The binder covers a patch of dTTP/UTP pyrophosphatase from Bacillota where helices lie beside a stretch of β-strand, presenting a mixture of aromatic, aliphatic and charged side chains.

Target sequence: MKKIILASSSPRRKEILEKYNVNFQIIKSHIDEKISIKDDPFQVVMSLAFQKAEDISKGIDYDAIVLAADTVVYMDRVIGKPKDEGDAYRILESLSGKEHLVITGIAIIDTSSKKKIVDYEITKVKFRELQPEKINSYISTGEFKDKAGAYGIQGYGEILVDWIEGPYSNVVGFPIVKIDKLLEKHFSTKIL

Starting design, a 64-residue minibinder: MDKLSEFEEKRKKLLSEDSLEKAKELKKELDEFVEENEAEFSEEDKLRVKATRSFIKKMLESEQ

Computed backbone of the complex, before any changes:
Amino acid sequence: MKKIILASSSPRRKEILEKYNVNFQIIKSHIDEKISIKDDPFQVVMSLAFQKAEDISKGIDYDAIVLAADTVVYMDRVIGKPKDEGDAYRILESLSGKEHLVITGIAIIDTSSKKKIVDYEITKVKFRELQPEKINSYISTGEFKDKAGAYGIQGYGEILVDWIEGPYSNVVGFPIVKIDKLLEKHFSTKIL
Amino acid sequence: MDKLSEFEEKRKKLLSEDSLEKAKELKKELDEFVEENEAEFSEEDKLRVKATRSFIKKMLESEQ
Repeated sequence: MKKIILASSSPRRKEILEKYNVNFQIIKSHIDEKISIKDDPFQVVMSLAFQKAEDISKGIDYDAIVLAADTVVYMDRVIGKPKDEGDAYRILESLSGKEHLVITGIAIIDTSSKKKIVDYEITKVKFRELQPEKINSYISTGEFKDKAGAYGIQGYGEILVDWIEGPYSNVVGFPIVKIDKLLEKHFSTKIL
Repeated sequence: MDKLSEFEEKRKKLLSEDSLEKAKELKKELDEFVEENEAEFSEEDKLRVKATRSFIKKMLESEQ
């Protein structure tokens, strides 16, 4: 297996790769992540994932597979990470009792062959009805920080979700099934 | 090679191109290919193709 570089500091993405006993290194990207409320959610996540992977791959002079991902929550507009607790409350309140999309862009770059793949994954998520007390209780856990849509399904945020339609790992932010398929098809390697 | 696979090969060639001028030429070719073959894509493939073209457009605009 080629050396794998995860171009992400996300603990959730790290955790997923570790589950499969994949040996990898983390290298953080320093790109400027700007999102407009009017941006196409597919274009946004693919562009950000690609910029991260490209930034890291340009700094590497050895043979490696660079993996990057970027995740947004979408309900009539792109919903990014909360700015503070008040913003987290407004986001969760807006999602309460409704369906939204979780969209993750994926970029994979082979540094030796210069082969580049950009793709996306999508999962529909239905929130249960949330009373203000439930929203405030979730926010008090601190889990909302640095997460698109102000929640994380992998942790306490599971309790907010009625059901999902599509890959669970995509809601976590690292669609491991799609990533493994792309690796097999285009890079002659695999996660498992 | 089916039409989605041909699209993917054109995308891959474009993404690997170092020259902005050549990348723009490949974008035109990609767009023409899509327009000529639109009826042959499934609904799922149409979404994927549209998302990819939007991504490439944005990428090329940021490199100008």

All structures and changes in binding described here come from computation, not experiment. At the start, the binder's third helix lies against target residues including Phe42, Met46, Phe50 and Tyr120, while its first helix reaches target Lys116 and Lys185. Each round makes a mutation in the template, the best design so far, which is replaced only when predicted affinity improves.

## Round 1: position 50

Mutating lysine 50 to glutamine sharply decreases predicted affinity. Binder Lys50, in the third helix, has no persistent partner on the target, yet the variant cannot be placed reliably in the complex. The contacts do not explain the loss.

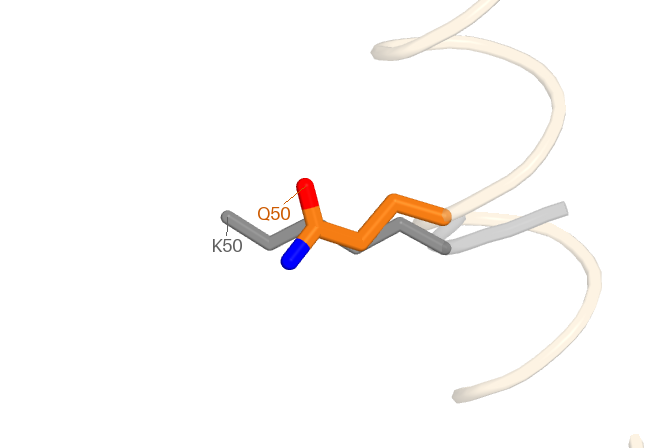
Lysine 50 to glutamine, with the old side chain gray and the new one orange; target residues, otherwise blue, are too distant to be drawn. Each close-up shows one of several predicted models, with close polar atoms joined by dashes; a bond that most other predictions lack is treated as absent in the text.

## Round 2: position 55

Changing phenylalanine 55 to proline is predicted to be damaging. The ring extends from the third helix to target Met46, Ser47, Phe50 and Val118, whereas the variant has no well-defined binding mode. Proline offers less hydrophobic surface and disrupts helical hydrogen bonding, and either effect could be responsible.

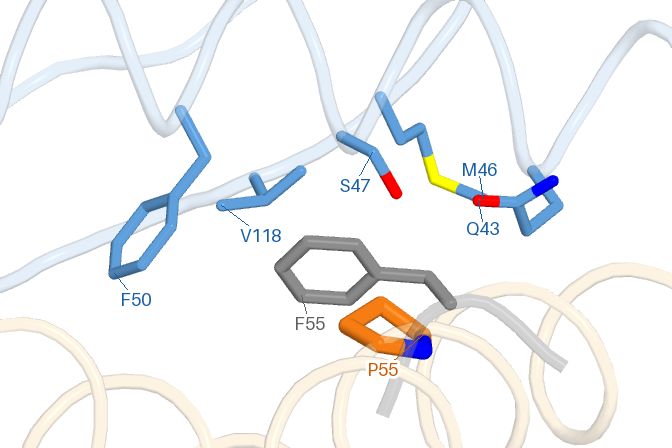
Phenylalanine 55 to proline, overlaid on the template's pose, with target Gln43, Met46, Ser47, Phe50 and Val118.

## Round 3: position 51

The alanine 51 to valine variant is expected to be a weaker binder. Ala51, on the binder's third helix, sits against target Phe42 and Tyr120; with valine, the binder's placement becomes uncertain. A branched side chain may be too bulky beside these rings.

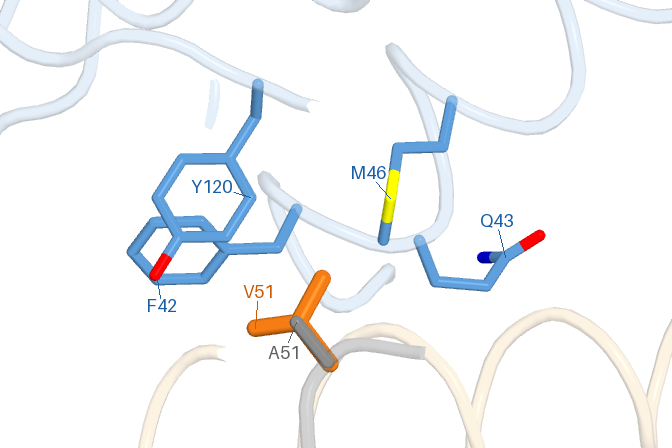
Alanine 51 to valine, overlaid on the template's pose, with target Phe42, Gln43, Met46 and Tyr120.

## Round 4: position 48

Mutation of arginine 48 to isoleucine is strongly disfavored by the calculation. This third-helix arginine forms a salt bridge with target Asp119 and leans on Tyr120, although it also lies near the target's positively charged Lys178. The variant finds no convincing orientation, suggesting that arginine's interactions outweigh that repulsion.

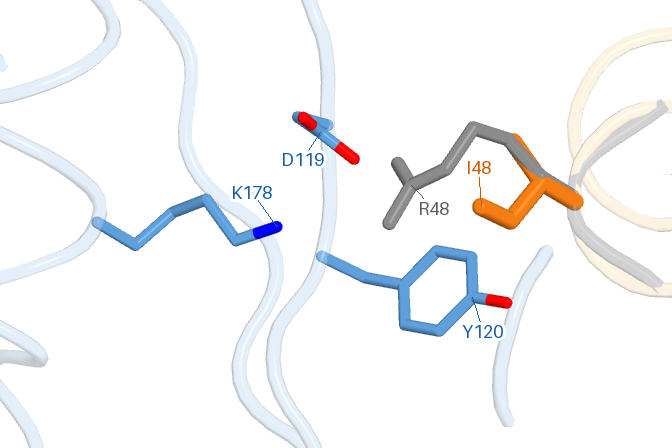
Arginine 48 to isoleucine, overlaid on the template's pose, with target Asp119, Tyr120 and Lys178.

## Round 5: position 48

Changing arginine 48 to lysine greatly decreases predicted affinity. Lysine keeps the positive charge, but the complex is again poorly defined. Charge alone therefore seems insufficient in this template, where arginine's longer reach and flat guanidinium group may be needed to engage target Asp119 and Tyr120 together.

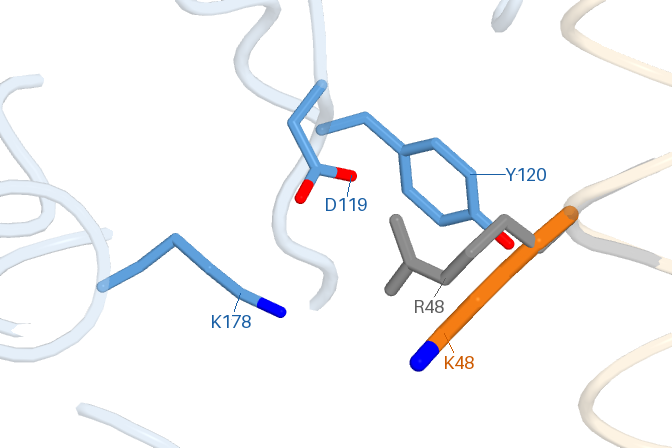
Arginine 48 to lysine, overlaid on the template's pose, with target Asp119, Tyr120 and Lys178.

## Round 6: position 47

The leucine 47 to alanine variant is expected to be a much weaker binder. Leu47, in the binder's third helix, rests against target Phe42, and no dependable arrangement emerges without it. A methyl group is probably too short to cover the ring from here. The starting design remains the template.

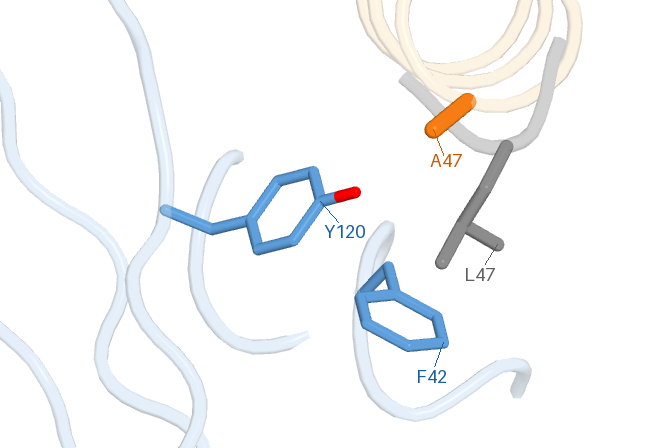
Leucine 47 to alanine, overlaid on the template's pose, with target Phe42 and Tyr120.

## Round 7: position 15

Mutating leucine 15 to methionine increases predicted affinity. The first-helix leucine touches target Lys116 and hydrogen bonds to it through the backbone. Methionine lacks that bond, but stays against Lys116 and also reaches target Phe50. Its longer, flexible chain and polarizable sulfur plausibly suit the aromatic ring. Met15 is carried forward.

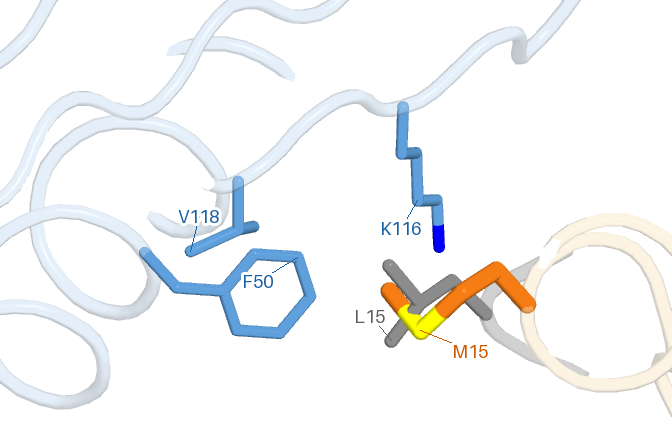
Leucine 15 to methionine, with target Phe50, Lys116 and Val118.

## Round 8: position 50

In the Met15 template, lysine 50 to glutamine is predicted to be highly damaging. As before, the lysine makes no lasting contact with the target and the variant's position is unresolved, so the interface offers no explanation.

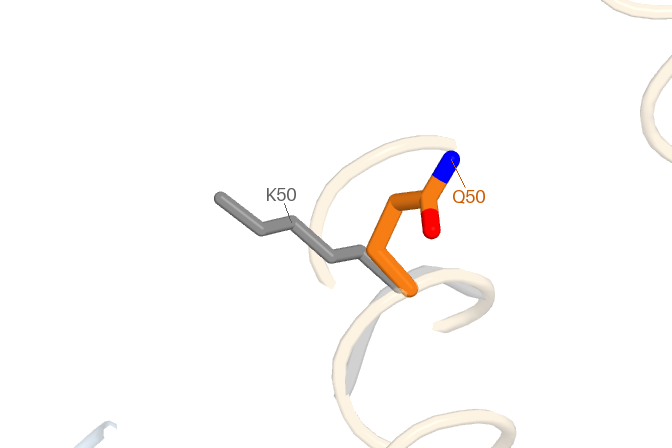
Lysine 50 to glutamine, overlaid on the template's pose, with no target residue near enough to draw.

## Round 9: position 44

Mutation of glutamate 44 to arginine is favored by the calculation. The glutamate, in the third helix, has no stable target contact, whereas arginine forms a salt bridge with target Glu121.

The binder also shifts. In its first helix, Glu8 gains a hydrogen bond to target Tyr120, and Glu9 and Arg11 gain salt bridges to target Lys185 and Asp119, respectively. Binder Arg48 leaves both target Asp119 and the like-charged Lys178, and binder Ser54 no longer rests against target Gln43. The benefit may come from the new charge pair, the wider rearrangement or both. Arg44 joins Met15 in the template.

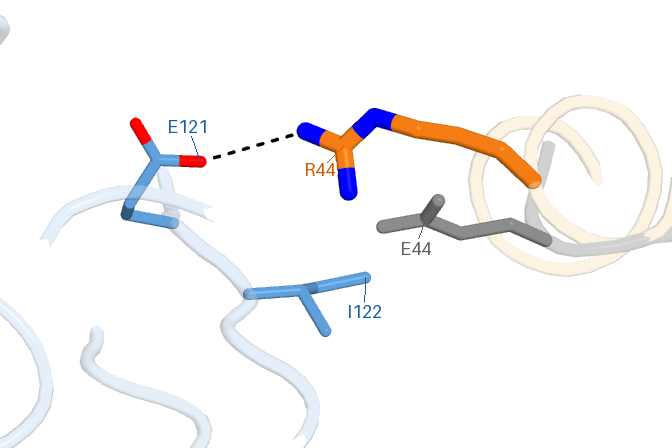
Glutamate 44 to arginine, with the previous binder overlaid on the new pose beside target Glu121 and Ile122.

## Round 10: position 9

Changing glutamate 9 to alanine decreases predicted affinity. The salt bridge to target Lys185 disappears, and alanine finds no replacement. Although binder Met15 gains contact with target Lys116, Ser16 loses it, and binder Lys12 gives up its backbone hydrogen bond with target Val118 and its contact with Leu182. The charge pair may help seat the first helix along the target strand.

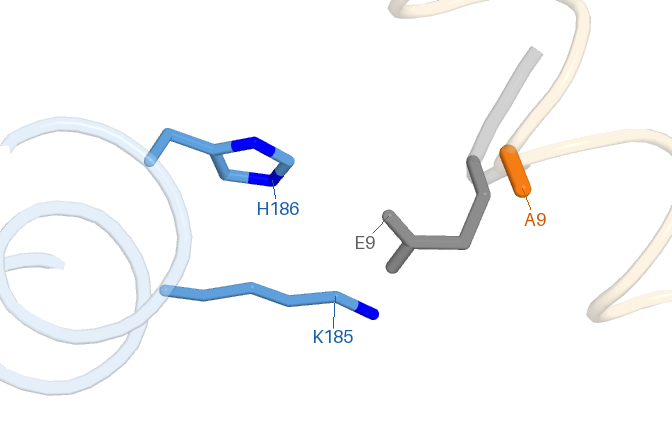
Glutamate 9 to alanine, with target Lys185 and His186.

## Round 11: position 58

The lysine 58 to tryptophan variant is expected to be a stronger binder. From the third helix, lysine touches target Gln43 and Ser47; tryptophan keeps these neighbors and extends to Phe50 and Gln51. Its broad indole ring probably buries more of this target helix.

Elsewhere, binder Arg11, Met15 and Ser54 settle against target Met46, Lys116 and Phe42, respectively. Binder Lys12 loses contact with target Ile117, and Ser54 loses a backbone hydrogen bond to target Gln43. The template now carries Met15, Arg44 and Trp58.

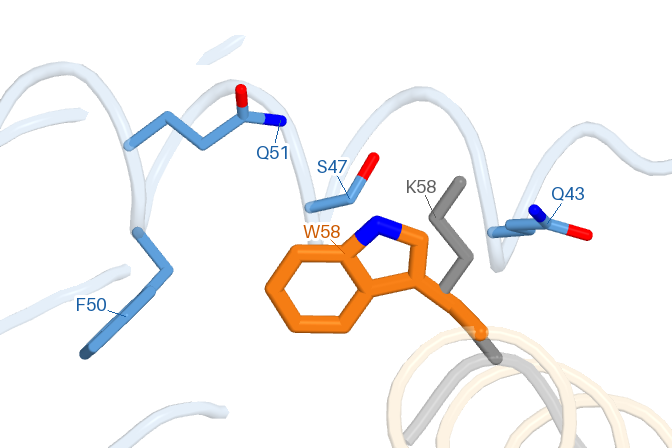
Lysine 58 to tryptophan, with target Gln43, Ser47, Phe50 and Gln51.

## Round 12: position 51

Mutating alanine 51 to histidine is predicted to be severely damaging. Histidine retains alanine's contacts with target Phe42 and Tyr120 and adds a hydrogen bond to the tyrosine, while binder Ser54 comes to rest against target Asp40. However, binder Glu8 loses its hold on Tyr120, and Arg11 parts from target Met46. Together with the valine result, this suggests that extra bulk here crowds the interface.

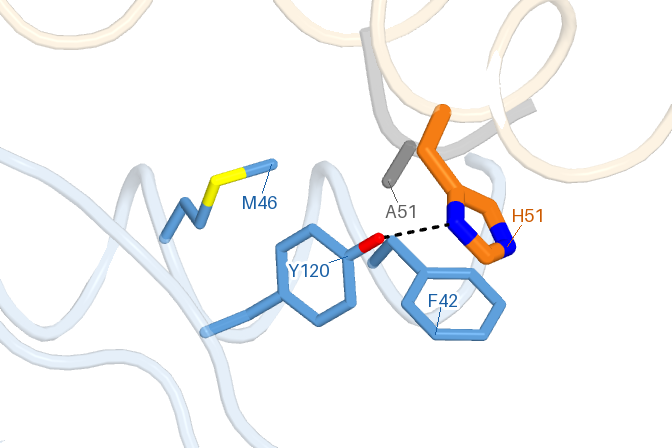
Alanine 51 to histidine, with target Phe42, Met46 and Tyr120.

## Round 13: position 12

Changing lysine 12 to methionine is predicted to be tolerated, with no clear gain. This first-helix position loses its salt bridge to target Asp119 and its contact with Leu182, but still touches Asp119 and now meets Ile117. The backbone hydrogen bond with target Val118 survives and may matter more than the charge. The template keeps lysine.

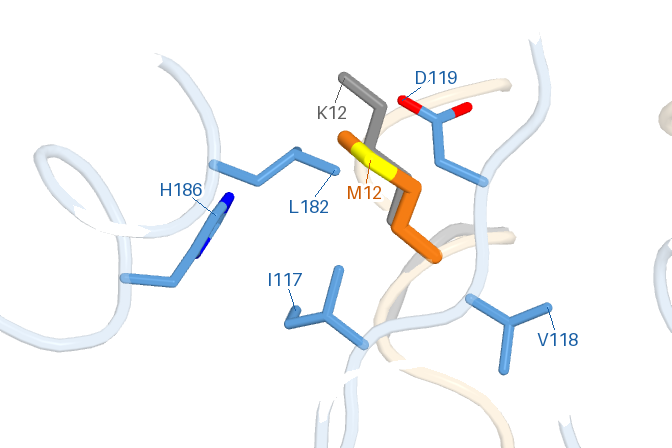
Lysine 12 to methionine, with target Ile117, Val118, Asp119, Leu182 and His186.

## Round 14: position 50

In the current template, lysine 50 to glutamine leaves predicted affinity about the same. Lysine now lies against target Phe42, as does glutamine, presumably through the methylene groups both possess. Compared with rounds 1 and 8, the interface containing Arg44 and Trp58 may be better able to absorb the mutation. Lysine is retained.

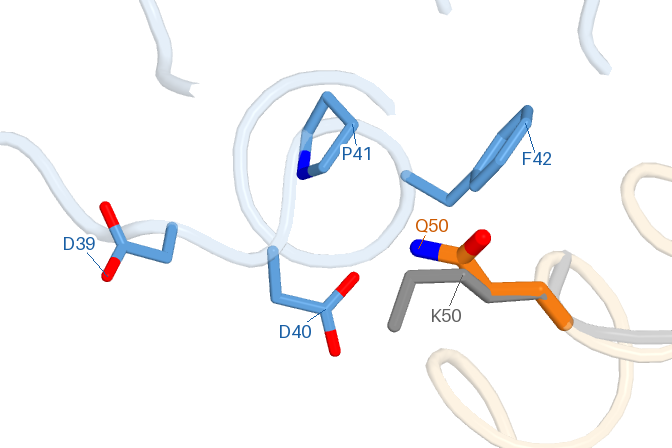
Lysine 50 to glutamine, with target Asp39, Asp40, Pro41 and Phe42.

## Round 15: position 8

Mutation of glutamate 8 to valine is disfavored by the calculation. Glutamate lies along target Tyr120 and hydrogen bonds to it, while the shorter, nonpolar valine makes no consistent contact. Binder Lys12, Ser16 and Leu47 also lose their packing with target Leu182, Lys116 and Leu101, respectively, suggesting that Glu8 steadies the wider interface.

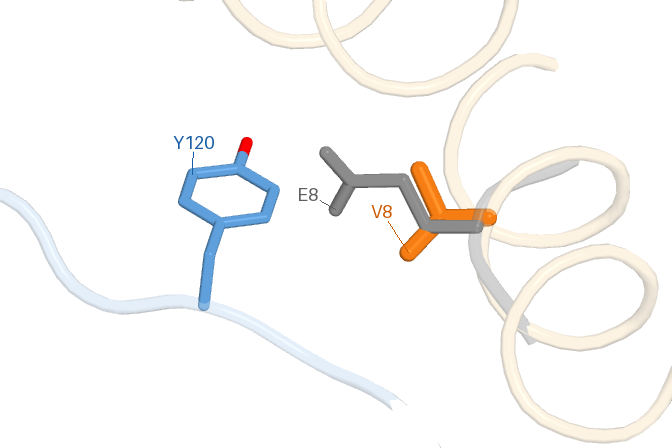
Glutamate 8 to valine, with target Tyr120.

## Round 16: position 59

With methionine 59 to phenylalanine, predicted affinity is essentially unchanged. This third-helix methionine touches target Phe50 in the starting design, but neither side chain holds a target contact in the present template, which probably explains the indifference. Binder Glu8 fits less closely against target Tyr120, at no evident cost. The mutation is not kept.

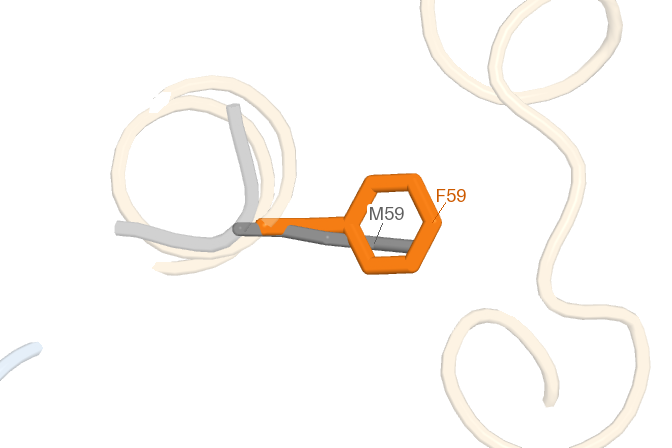
Methionine 59 to phenylalanine, with no target residue near enough to draw.

## Round 17: position 10

Mutating lysine 10 to arginine is predicted to be neutral. Neither residue persistently engages the target from this first-helix position, and the charge is conserved, so the interface likely senses little difference. The template is unchanged.

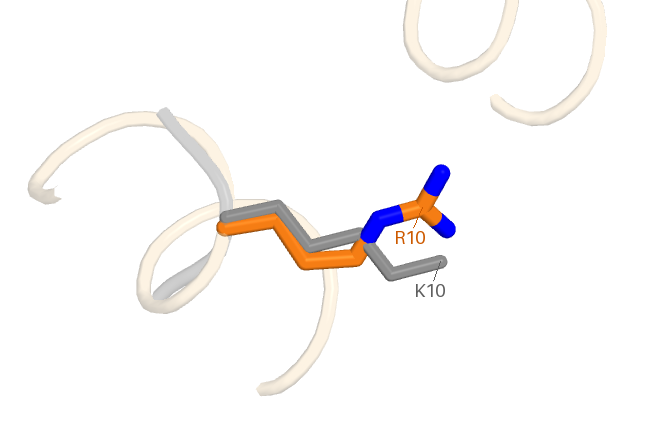
Lysine 10 to arginine, with the target too distant to be drawn.

## The final design and the target's preferences

The best design combines leucine 15 to methionine, glutamate 44 to arginine and lysine 58 to tryptophan. It is expected to be a much stronger binder than the starting design, and its interface is modelled with confidence.

Final sequence: MDKLSEFEEKRKKLMSEDSLEKAKELKKELDEFVEENEAEFSERDKLRVKATRSFIKWMLESEQ

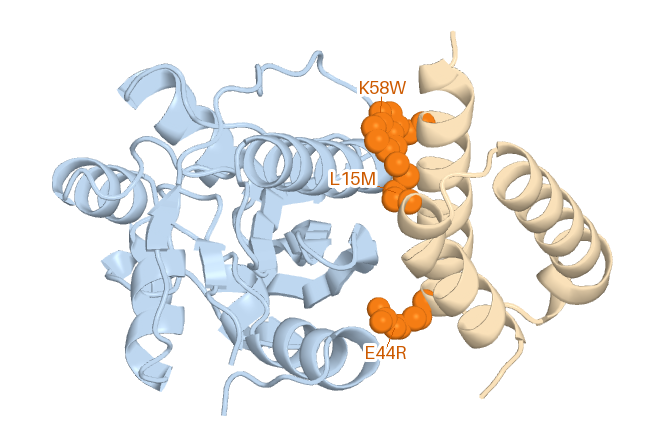
The final complex, with the target pale blue, the binder pale orange and side chains that differ from the start as orange spheres.

The predictions favor hydrophobic cover for the target's aromatic residues, sized to each position. Binder Leu47 and the small Ala51 meet target Phe42, with Ala51 also against Tyr120, while binder Phe55 covers target Met46 and Val118. Around target Phe50, a long, flexible methionine at binder position 15 and a broad tryptophan at 58 are preferred.

Among polar residues, the calculations favor glutamates at binder positions 8 and 9, facing target Tyr120 and Lys185. Binder Arg11, Lys12 and Ser16 hydrogen bond to the target strand's backbone, though position 12 also accepts methionine. Arginine is preferred to glutamate at 44, but its salt bridge to target Glu121 does not persist in the final model, so its value may lie in repositioning the binder.

The predictions argue against enlarging Ala51, shortening Leu47, placing proline at 55 or replacing Glu8 or Glu9 with small nonpolar residues. They also disfavor replacing Arg48, although this is tested only before the binder shifts, and glutamine at 50 is tolerated only in the later template. The mutations tried at 10 and 59, which lack lasting target contacts in the final design, bring no predicted benefit.